Client: What surface of the target does the binder cover?

Consultant: A patch of helices, strands and loops on recombination protein RecR from the Parcubacteria group, where hydrophobic side chains lie among polar and charged ones. All structures and binding changes here are computed, and none is confirmed by measurement.

Client: The target sequence is: MTGSFHRLSDLFMHFPGIGARQARRFVYHLLALSPAERAELARLITDLGRDIAQCSACQRYFIRHHKIGSRTSSAPEVRLPDLCDLCSDEDRDTTQLLLIEKDADLENVRKTGAYRGHYFVLGGSIPILEKNPELRIRGALLLARVEALAREGLSETILALSATPQGDHTGEYLRLLLEPLAKKHHIQITALGRGLSTGTELEYSDDETIQEALKHRE

The starting nanobody, numbered sequentially rather than by an antibody scheme, is: EVQLVESGGGLVQPGGSLRLSCAASGRTDSFLFMAWYRQAPGKGRELVAGILVDVYKGYADSVKGRFTISRDNAKNTLYLQMNSLRPEDTAVYYCAAAKYLSPSSGGGFVAVPDYWGQGTLVTVSS

Predicted structure:
């Protein structure tokens, strides 16, 4: 039981909230599946990357629409950067950029309809004792996005982070990271208002709570 | 088309100084990252200094405190001021630019240059 069992357990321990004991339970569950069930699970995991792209601007995962019209020309296709529906939306307000930890937080804000600016997905947060914060969030890609939007009139970046000590720590890091570029372009750095409960992630917040936090940002 | 043209290389004694220049032409307003690389004989090409979005500068440990990268946006020119030169700084120095940053498998990012200059030789010899 040393090869695949241990490698799978280690991979599962990288899942949010999963420790060694629960990771082993997952692997034992996989052993109990029929061969057809395991094959279907493996196929679905493999296929995730085929239909899902990462937006080159905001880093959001989105479903790529790759079937339409591109097969009608004999000319070589030019590969363009993948750009999601939110970043290609010309009606979105280019003066505001909302910094979100995870895709689930973005979707929770998006569904309220209360925010009309652009988004950037940080890809995580920075643990308080982290020695290498640059490896935990997409800092350089964020700087690239802020620079690009500054040319279109960006005037405000809004920290939409978890109301937790780790979220606060990440916010402090981001303020320091953004400060030179914000001074260059006269961009304000604000944070969501205090309508969120301590320990709350945006993913689990209701629409009214998110709307109040946006309204009272500072 | 984008072109990067280096100048300022030459022969210098140890302890001396040189200033390298890289003139950029074409669609240069989209570069997110510009950098100097060098390649010593028999070695791979290595990053010496980089500048991200014209603001954030980084240096290889071997050159910190001796080299300074800067960019003059009005002239579309990247500079490398090299002070206290040593024989081990002898190399061909390349200017490079990237329009995009890519995520790395380790959770960070990679700036893979899209454009390279032809290089300028720096020889540090007594």
């Amino acid at each position: 039981m040393t090869g695949s069992f241990h490698r799978l357990s280690d991979l599962f321990m990288h899942f949010p909230g999963i420790g060694a004991r629960q990771a082993r339970r997952f692997v034992y569950h996989l052993l109990a599946l029929s061969p057809a069930e395991r094959a279907e699970l493996a196929r679905l995991i493999t296929d995730l990357g085929r239909d899902i792209a990462q937006c080159s601007a905001c880093q959001r995962y989105f479903i790529r629409h790759h079937k339409i019209g591109s097969r009608t020309s004999s000319a070589p296709e030019v590969r363009l950067p993948d750009l999601c529906d939110l970043c290609s939306d010309e009606d979105r307000d280019t003066t505001q950029l909302l910094l979100i930890e995870k895709d689930a937080d973005l979707e929770n804000v998006r569904k309220t309809g209360a925010y009309r600016g652009h988004y950037f997905v940080l890809g995580g947060s920075i643990p308080i004792l982290e020695k290498n914060p640059e490896l935990r969030i997409r800092g350089a890609l964020l700087l690239a996005r802020v620079e690009a939007l500054a040319r279109e009139g960006l005037s405000e970046t809004i920290l939409a982070l978890s109301a937790t000590p780790q979220g606060d720590h990440t916010g402090e890091y981001l303020r320091l990271l953004l400060e030179p570029l914000a001074k260059k372009h006269h961009i304000q750095i604000t944070a969501l208002g205090r309508g969120l409960s301590t320990g709350t992630e945006l993913e689990y917040s209701d629409d009214e709570t998110i709307q109040e936090a946006l309204k009272h940002r500072e | 088309e984008v072109q990067l043209v280096e100048s300022g290389g030459g022969l210098v004694q140890p302890g001396g100084s040189l200033r390298l220049s890289c003139a950029a032409s074409g669609r240069t307003d989209s570069f997110l990252f510009m950098a100097w690389y060098r390649q010593a004989p028999g070695k791979g090409r290595e990053l010496v200094a980089g500048i991200l979005v014209d603001v954030y500068k980084g240096y290889a440990d071997s050159v910190k405190g001796r080299f300074t990268i800067s960019r003059d946006n009005a002239k579309n020119t990247l500079y490398l001021q090299m002070n206290s030169l040593r024989p081990e700084d002898t190399a061909v120095y390349y200017c490079a630019a990237a329009k995009y940053l890519s995520p790395s498998s380790g959770g960070g990012f990679v700036a893979v240059p899209d454009y390279w200059g032809q290089g300028t030789l720096v020889t540090v010899s007594s």

What comes of the binder edits p.Ser30Asp in CDR1 and p.Ser102Phe in CDR3?

Consultant: The starting design has no reliable placement on RecR, so neither serine has contacts to describe. Predicted affinity increases, and this variant becomes the baseline, the design that edits build on. Phe102 rests against target Arg79 and Pro81, while Asp30 finds no consistent partner. The ring plausibly supplies an anchor, though the edits are not separated.

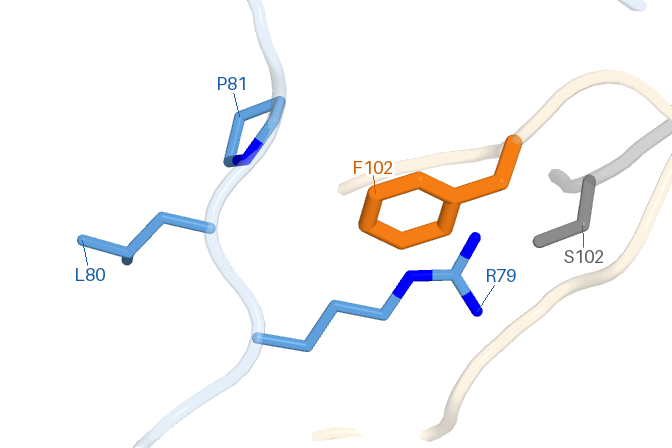
Edit p.Ser102Phe, with the old side chain gray, the new one orange, and target Arg79, Leu80 and Pro81 blue. Dashes in these pictures mark polar contacts in a single prediction; a bond that most other predictions lack is treated as absent in the text.

Client: What about p.Asp29Ala with p.Val53Phe?

Consultant: Asp29 in CDR1 has a backbone hydrogen bond to target Arg151. Val53 in CDR2 has one to target Lys184 and lies against Glu147 and Leu181. The pair is predicted to be severely damaging, leaving no dependable binding mode. Phenylalanine may be too bulky for the valine's space, and losing the aspartate could also matter.

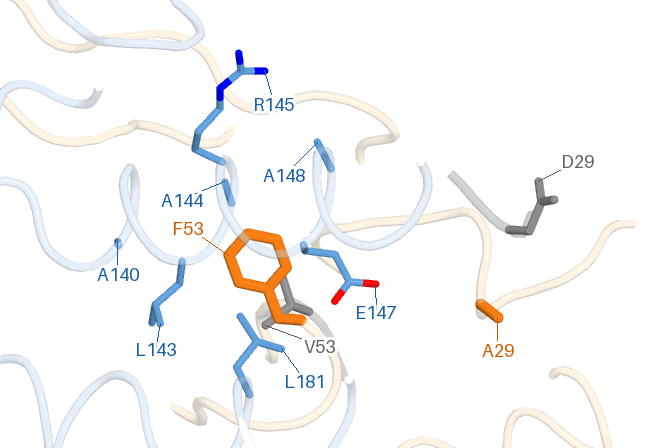
Edits p.Val53Phe and p.Asp29Ala, with target Leu143, Glu147 and Leu181.

Client: And p.Phe31Ile with p.Ser104Ala?

Consultant: Neither Phe31 in CDR1 nor Ser104 in CDR3 consistently touches RecR. By the model, this variant is far less likely to bind. Its placement is uncertain, and direct contacts do not explain why; a loop may change shape.

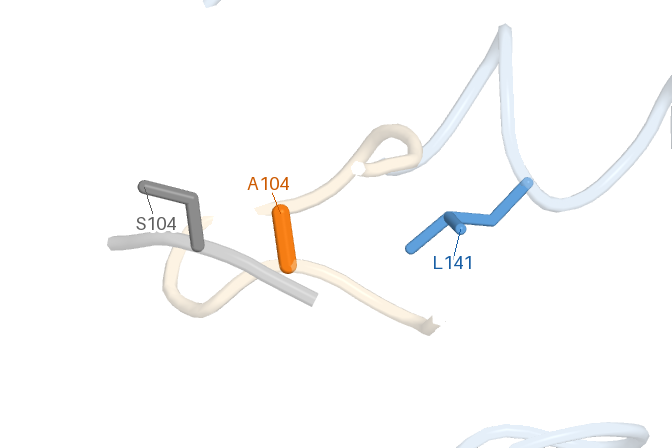
Edit p.Ser104Ala, with target Leu141.

Client: How do p.Val110Asp and p.Val112Ile fare in CDR3?

Consultant: Val110 has no regular partner, and Val112 only grazes target Arg79. The pair is predicted to be neutral, so the baseline stays. The longer Ile112 meets Arg79 more fully, apparently to little net effect, and Asp110 makes no lasting contact.

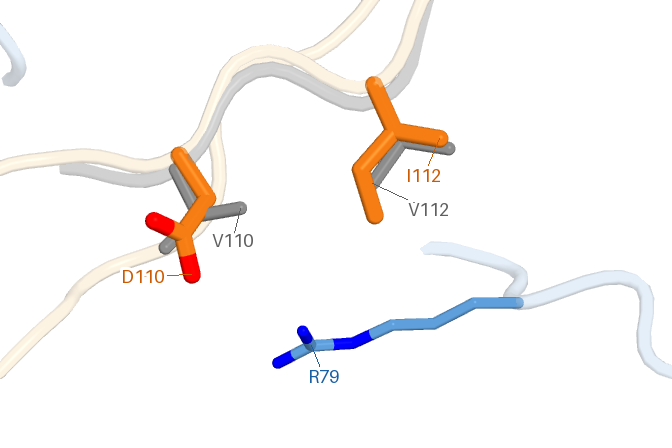
Edits p.Val112Ile and p.Val110Asp, with target Arg79.

Client: What happens with p.Phe102Glu and p.Pro103Val?

Consultant: Phe102 covers target Arg79 and Pro81, and Pro103 leans on target Gln54. Predicted affinity decreases, and no clear docking remains. Glutamate could in principle pair with arginine, but it lacks the ring's broad nonpolar face. Removing proline may also loosen CDR3.

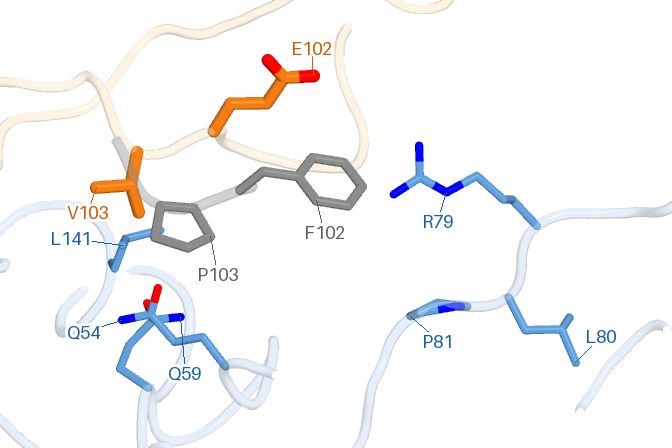
Edits p.Phe102Glu and p.Pro103Val, with target Gln54, Arg79 and Pro81.

Client: And p.Leu52Val combined with p.Ser104Ala?

Consultant: Leu52 in CDR2 sits against target Ala140 and Leu143; Ser104 has no stable contact. The combination is predicted to be beneficial, and both edits enter the baseline. Val52 just brushes Ala140, and Ala104 has no partner. However, binder Val53 and Val55 now reach target Leu143, and Val55 also meets Leu181. In exchange, Val53 loses its bond to target Lys184, and binder Tyr56 loses its hydrogen bond to the target's Leu177 backbone and its contact with Pro180.

A shorter residue 52 may let CDR2 settle onto the leucines, though neither edit is isolated. Since Ala104 is accommodated here, Ile31 looks the likelier cause of the earlier loss.

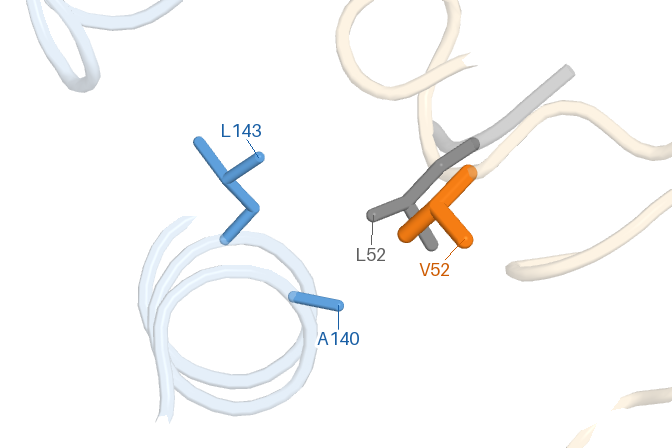
Edit p.Leu52Val, with target Ala140 and Leu143.

Client: What do p.Asp30Glu and p.Val55Phe do?

Consultant: Asp30 lightly touches target Arg151, while Val55 nestles among target Leu143, Pro180 and Leu181. The edits are predicted to destabilize the complex greatly, and the binder has no convincing position. Both add size, and the ring in particular may overfill a site that suits valine.

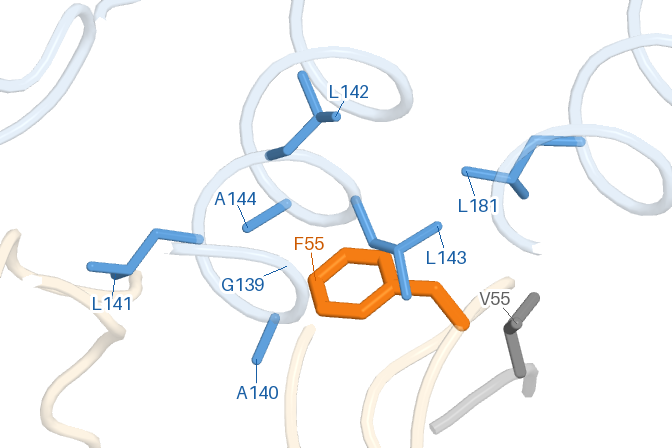
Edit p.Val55Phe, with target Ala140, Leu143 and Leu181.

Client: How about p.Phe102Val with p.Ser105Gly?

Consultant: Phe102 now spans target Arg79, Leu80 and Pro81; Ser105 has no persistent contact. Predicted affinity decreases sharply, with no trustworthy arrangement left. Valine is probably too short to cover that target loop, and glycine may make CDR3 too flexible.

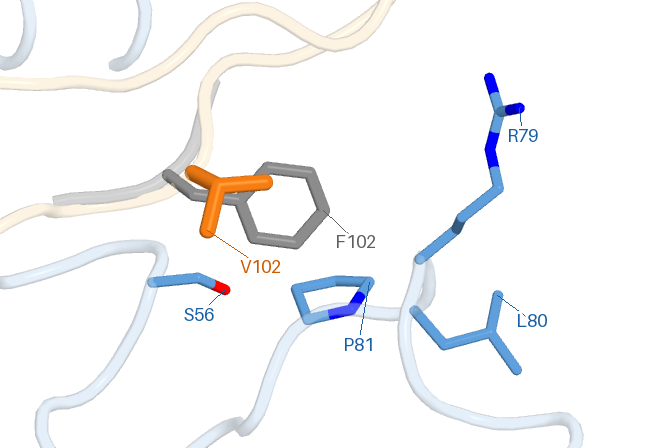
Edit p.Phe102Val, with target Ser56, Arg79, Leu80 and Pro81.

Client: And p.Asp54Glu with p.Leu101Phe?

Consultant: Asp54 in CDR2 has no settled partner, whereas Leu101 in CDR3 fits against target Leu141 and Ala144. This variant is predicted to be strongly deleterious and cannot be placed reliably. A rigid ring may fit that helical surface less well than leucine, although Glu54 could share the blame.

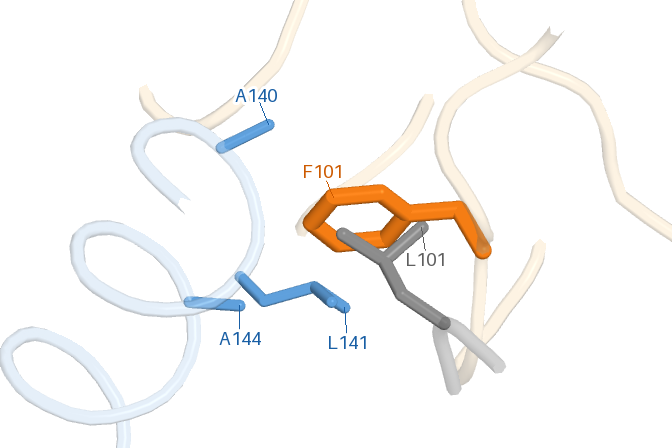
Edit p.Leu101Phe, with target Ala140, Leu141 and Ala144.

Client: What follows from p.Tyr100Phe and p.Gly108Trp?

Consultant: In CDR3, Tyr100 lies on target Pro81 and Gly108 skims target Leu141. The model makes binding much less likely and offers no clear interface. Tryptophan may crowd the surface or disfavor a turn that glycine allows. The lost tyrosine hydroxyl cannot be judged separately.

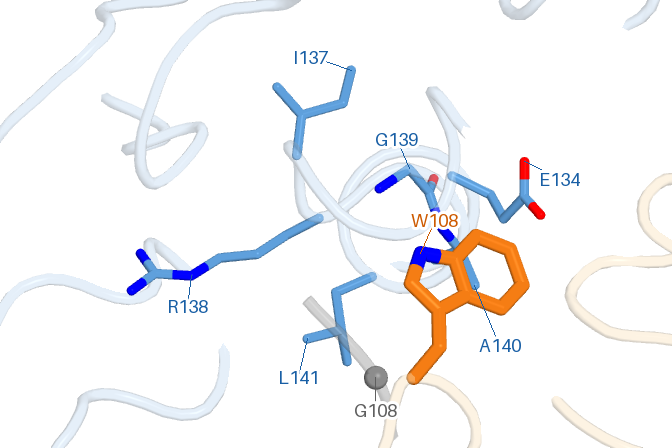
Edit p.Gly108Trp, with target Glu134, Ile137, Arg138 and Leu141.

Client: What about p.Val110Asp alone?

Consultant: Val110 still has no regular contact with RecR. The edit is predicted to stabilize the complex and joins the baseline. Asp110 forms a salt bridge with target Arg79, the likely source of the gain. That bridge is absent from the earlier neutral pair, perhaps because Ile112 competes for the arginine, or because that variant lacks Val52 and Ala104.

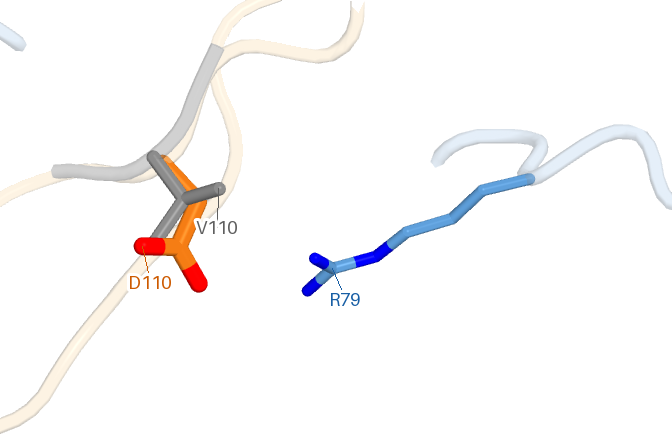
Edit p.Val110Asp, with target Arg79.

Client: And p.Ser105Pro?

Consultant: Ser105 sits in CDR3 without engaging the target. This single edit is predicted to be highly damaging, and the docking becomes uncertain. No lost side-chain contact with RecR accounts for it. Proline restricts the backbone and removes an amide hydrogen, so it may distort the loop.

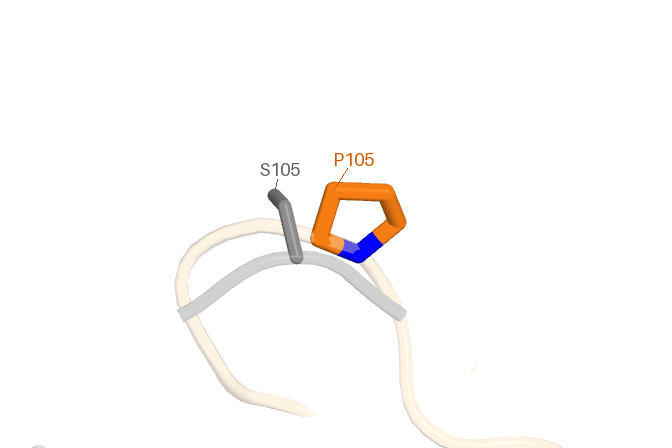
Edit p.Ser105Pro, with no target residue near enough to draw.

Client: How do p.Phe102Tyr and p.Pro103Ala compare with the baseline?

Consultant: Phe102 lies across target Arg79, Leu80 and Pro81, and Pro103 against target Gln54 and Ser56. Predicted affinity decreases. Tyr102 merely grazes target Leu141, Ala103 only brushes target Gln54, Gln59 and Leu141, and binder Leu101 loses target Ala144. The loop seems to shift, whether from the added hydroxyl, the lost proline rigidity or both.

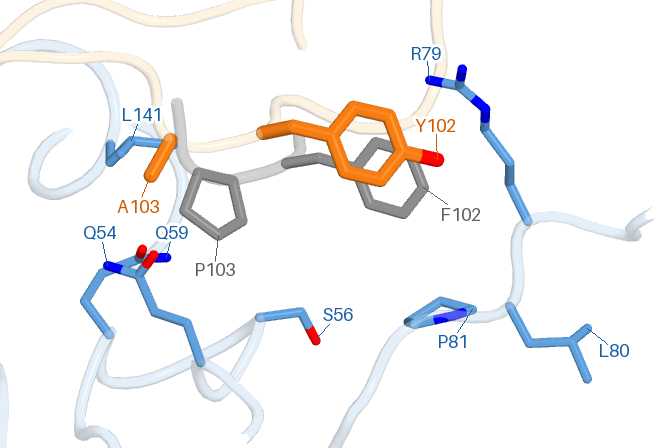
Edits p.Phe102Tyr and p.Pro103Ala, with target Gln54, Arg79, Pro81 and Leu141.

Client: What of p.Val53Ser with p.Phe102Ser?

Consultant: Val53 contacts target Leu143, Glu147 and Leu181, while Phe102 holds the target loop from Arg79 to Pro81. A large decrease in predicted affinity follows, with no credible placement. Small polar serines probably strip nonpolar packing from two parts of the interface at once.

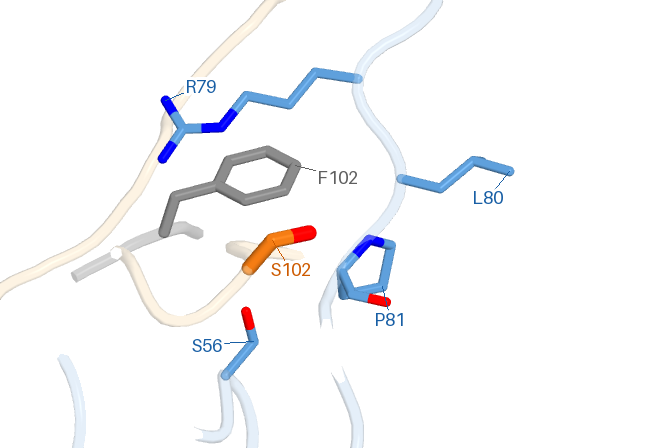
Edit p.Phe102Ser, with target Ser56, Arg79, Leu80 and Pro81.

Client: And if p.Phe102Ser comes with p.Phe31Leu?

Consultant: Phe31 has no consistent partner, and Phe102 covers that same target loop. The variant is predicted to be deleterious. Leu31 also lacks a partner, Ser102 only skims target Leu141, and binder Tyr56 gains a contact with target Gly139. The missing ring at 102 probably explains the loss. It is milder than with Ser53, which suggests that Val53 matters too.

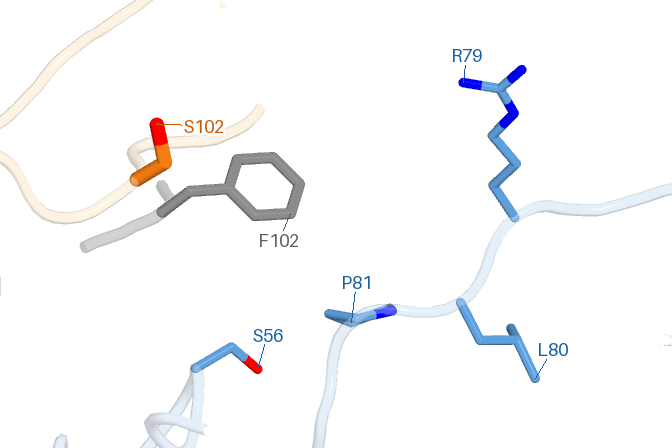
Edit p.Phe102Ser, shown with target Ser56 and Arg79 through Pro81.

Client: What do p.Met34Leu and p.Gly58Lys bring?

Consultant: Neither Met34 in CDR1 nor Gly58 in CDR2 steadily touches RecR. The pair is predicted to be advantageous and is kept in the baseline. Neither new residue engages the target, so their contacts leave the gain unexplained. One or both may help support the binding loops.

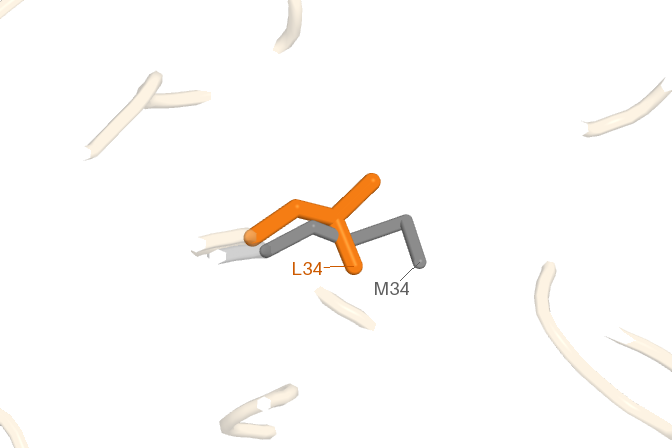
Edit p.Met34Leu, with no target residue near enough to draw.

Client: Which design is best overall?

Consultant: That baseline, carrying p.Ser30Asp, p.Met34Leu, p.Leu52Val, p.Gly58Lys, p.Ser102Phe, p.Ser104Ala and p.Val110Asp. By the model, it is far more likely to bind than the start, and its interface is well defined.

Its sequence is: EVQLVESGGGLVQPGGSLRLSCAASGRTDDFLFLAWYRQAPGKGRELVAGIVVDVYKKYADSVKGRFTISRDNAKNTLYLQMNSLRPEDTAVYYCAAAKYLFPASGGGFDAVPDYWGQGTLVTVSS

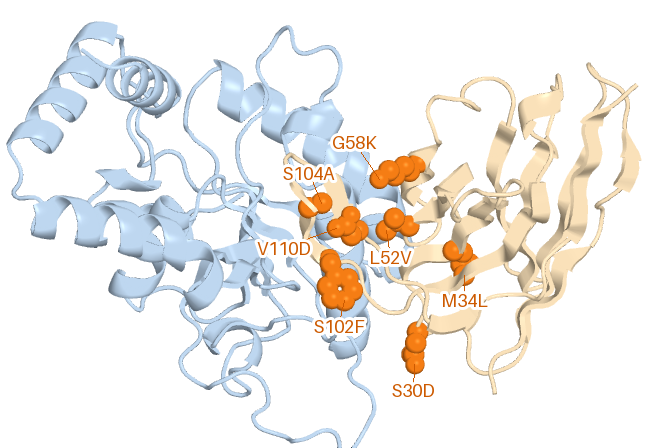
The whole final complex, with the target pale blue, the binder pale orange, and side chains that differ from the start as orange spheres.

Client: So what does this target want from a binder?

Consultant: In CDR3, the predictions favor phenylalanine at 102 across target Arg79, Leu80 and Pro81, flanked by Tyr100 on target Pro81 and Pro103 on target Gln54 and Ser56. Nonpolar Leu101 and Phe109 cover the target helix around Leu141, and binder Gly107 shares a backbone hydrogen bond with target Leu135. In CDR2, they favor compact hydrophobic residues: valine at 52, and valines at 53 and 55 against target Leu143 and Leu181, with binder Tyr56 alongside.

Acidic binder residues appear to suit the target's arginines. Asp30 bridges to Arg151 in the final model, where Asp29 has a backbone hydrogen bond to it. Asp110 bridges to Arg79 when introduced alone, though that is not among the final design's clear contacts.

The predictions disfavor proline at binder position 105. With the caution that these come from paired edits, they also argue against replacing Phe102, putting isoleucine at 31 or serine at 53, and adding large aromatics at 53, 55, 101 or 108.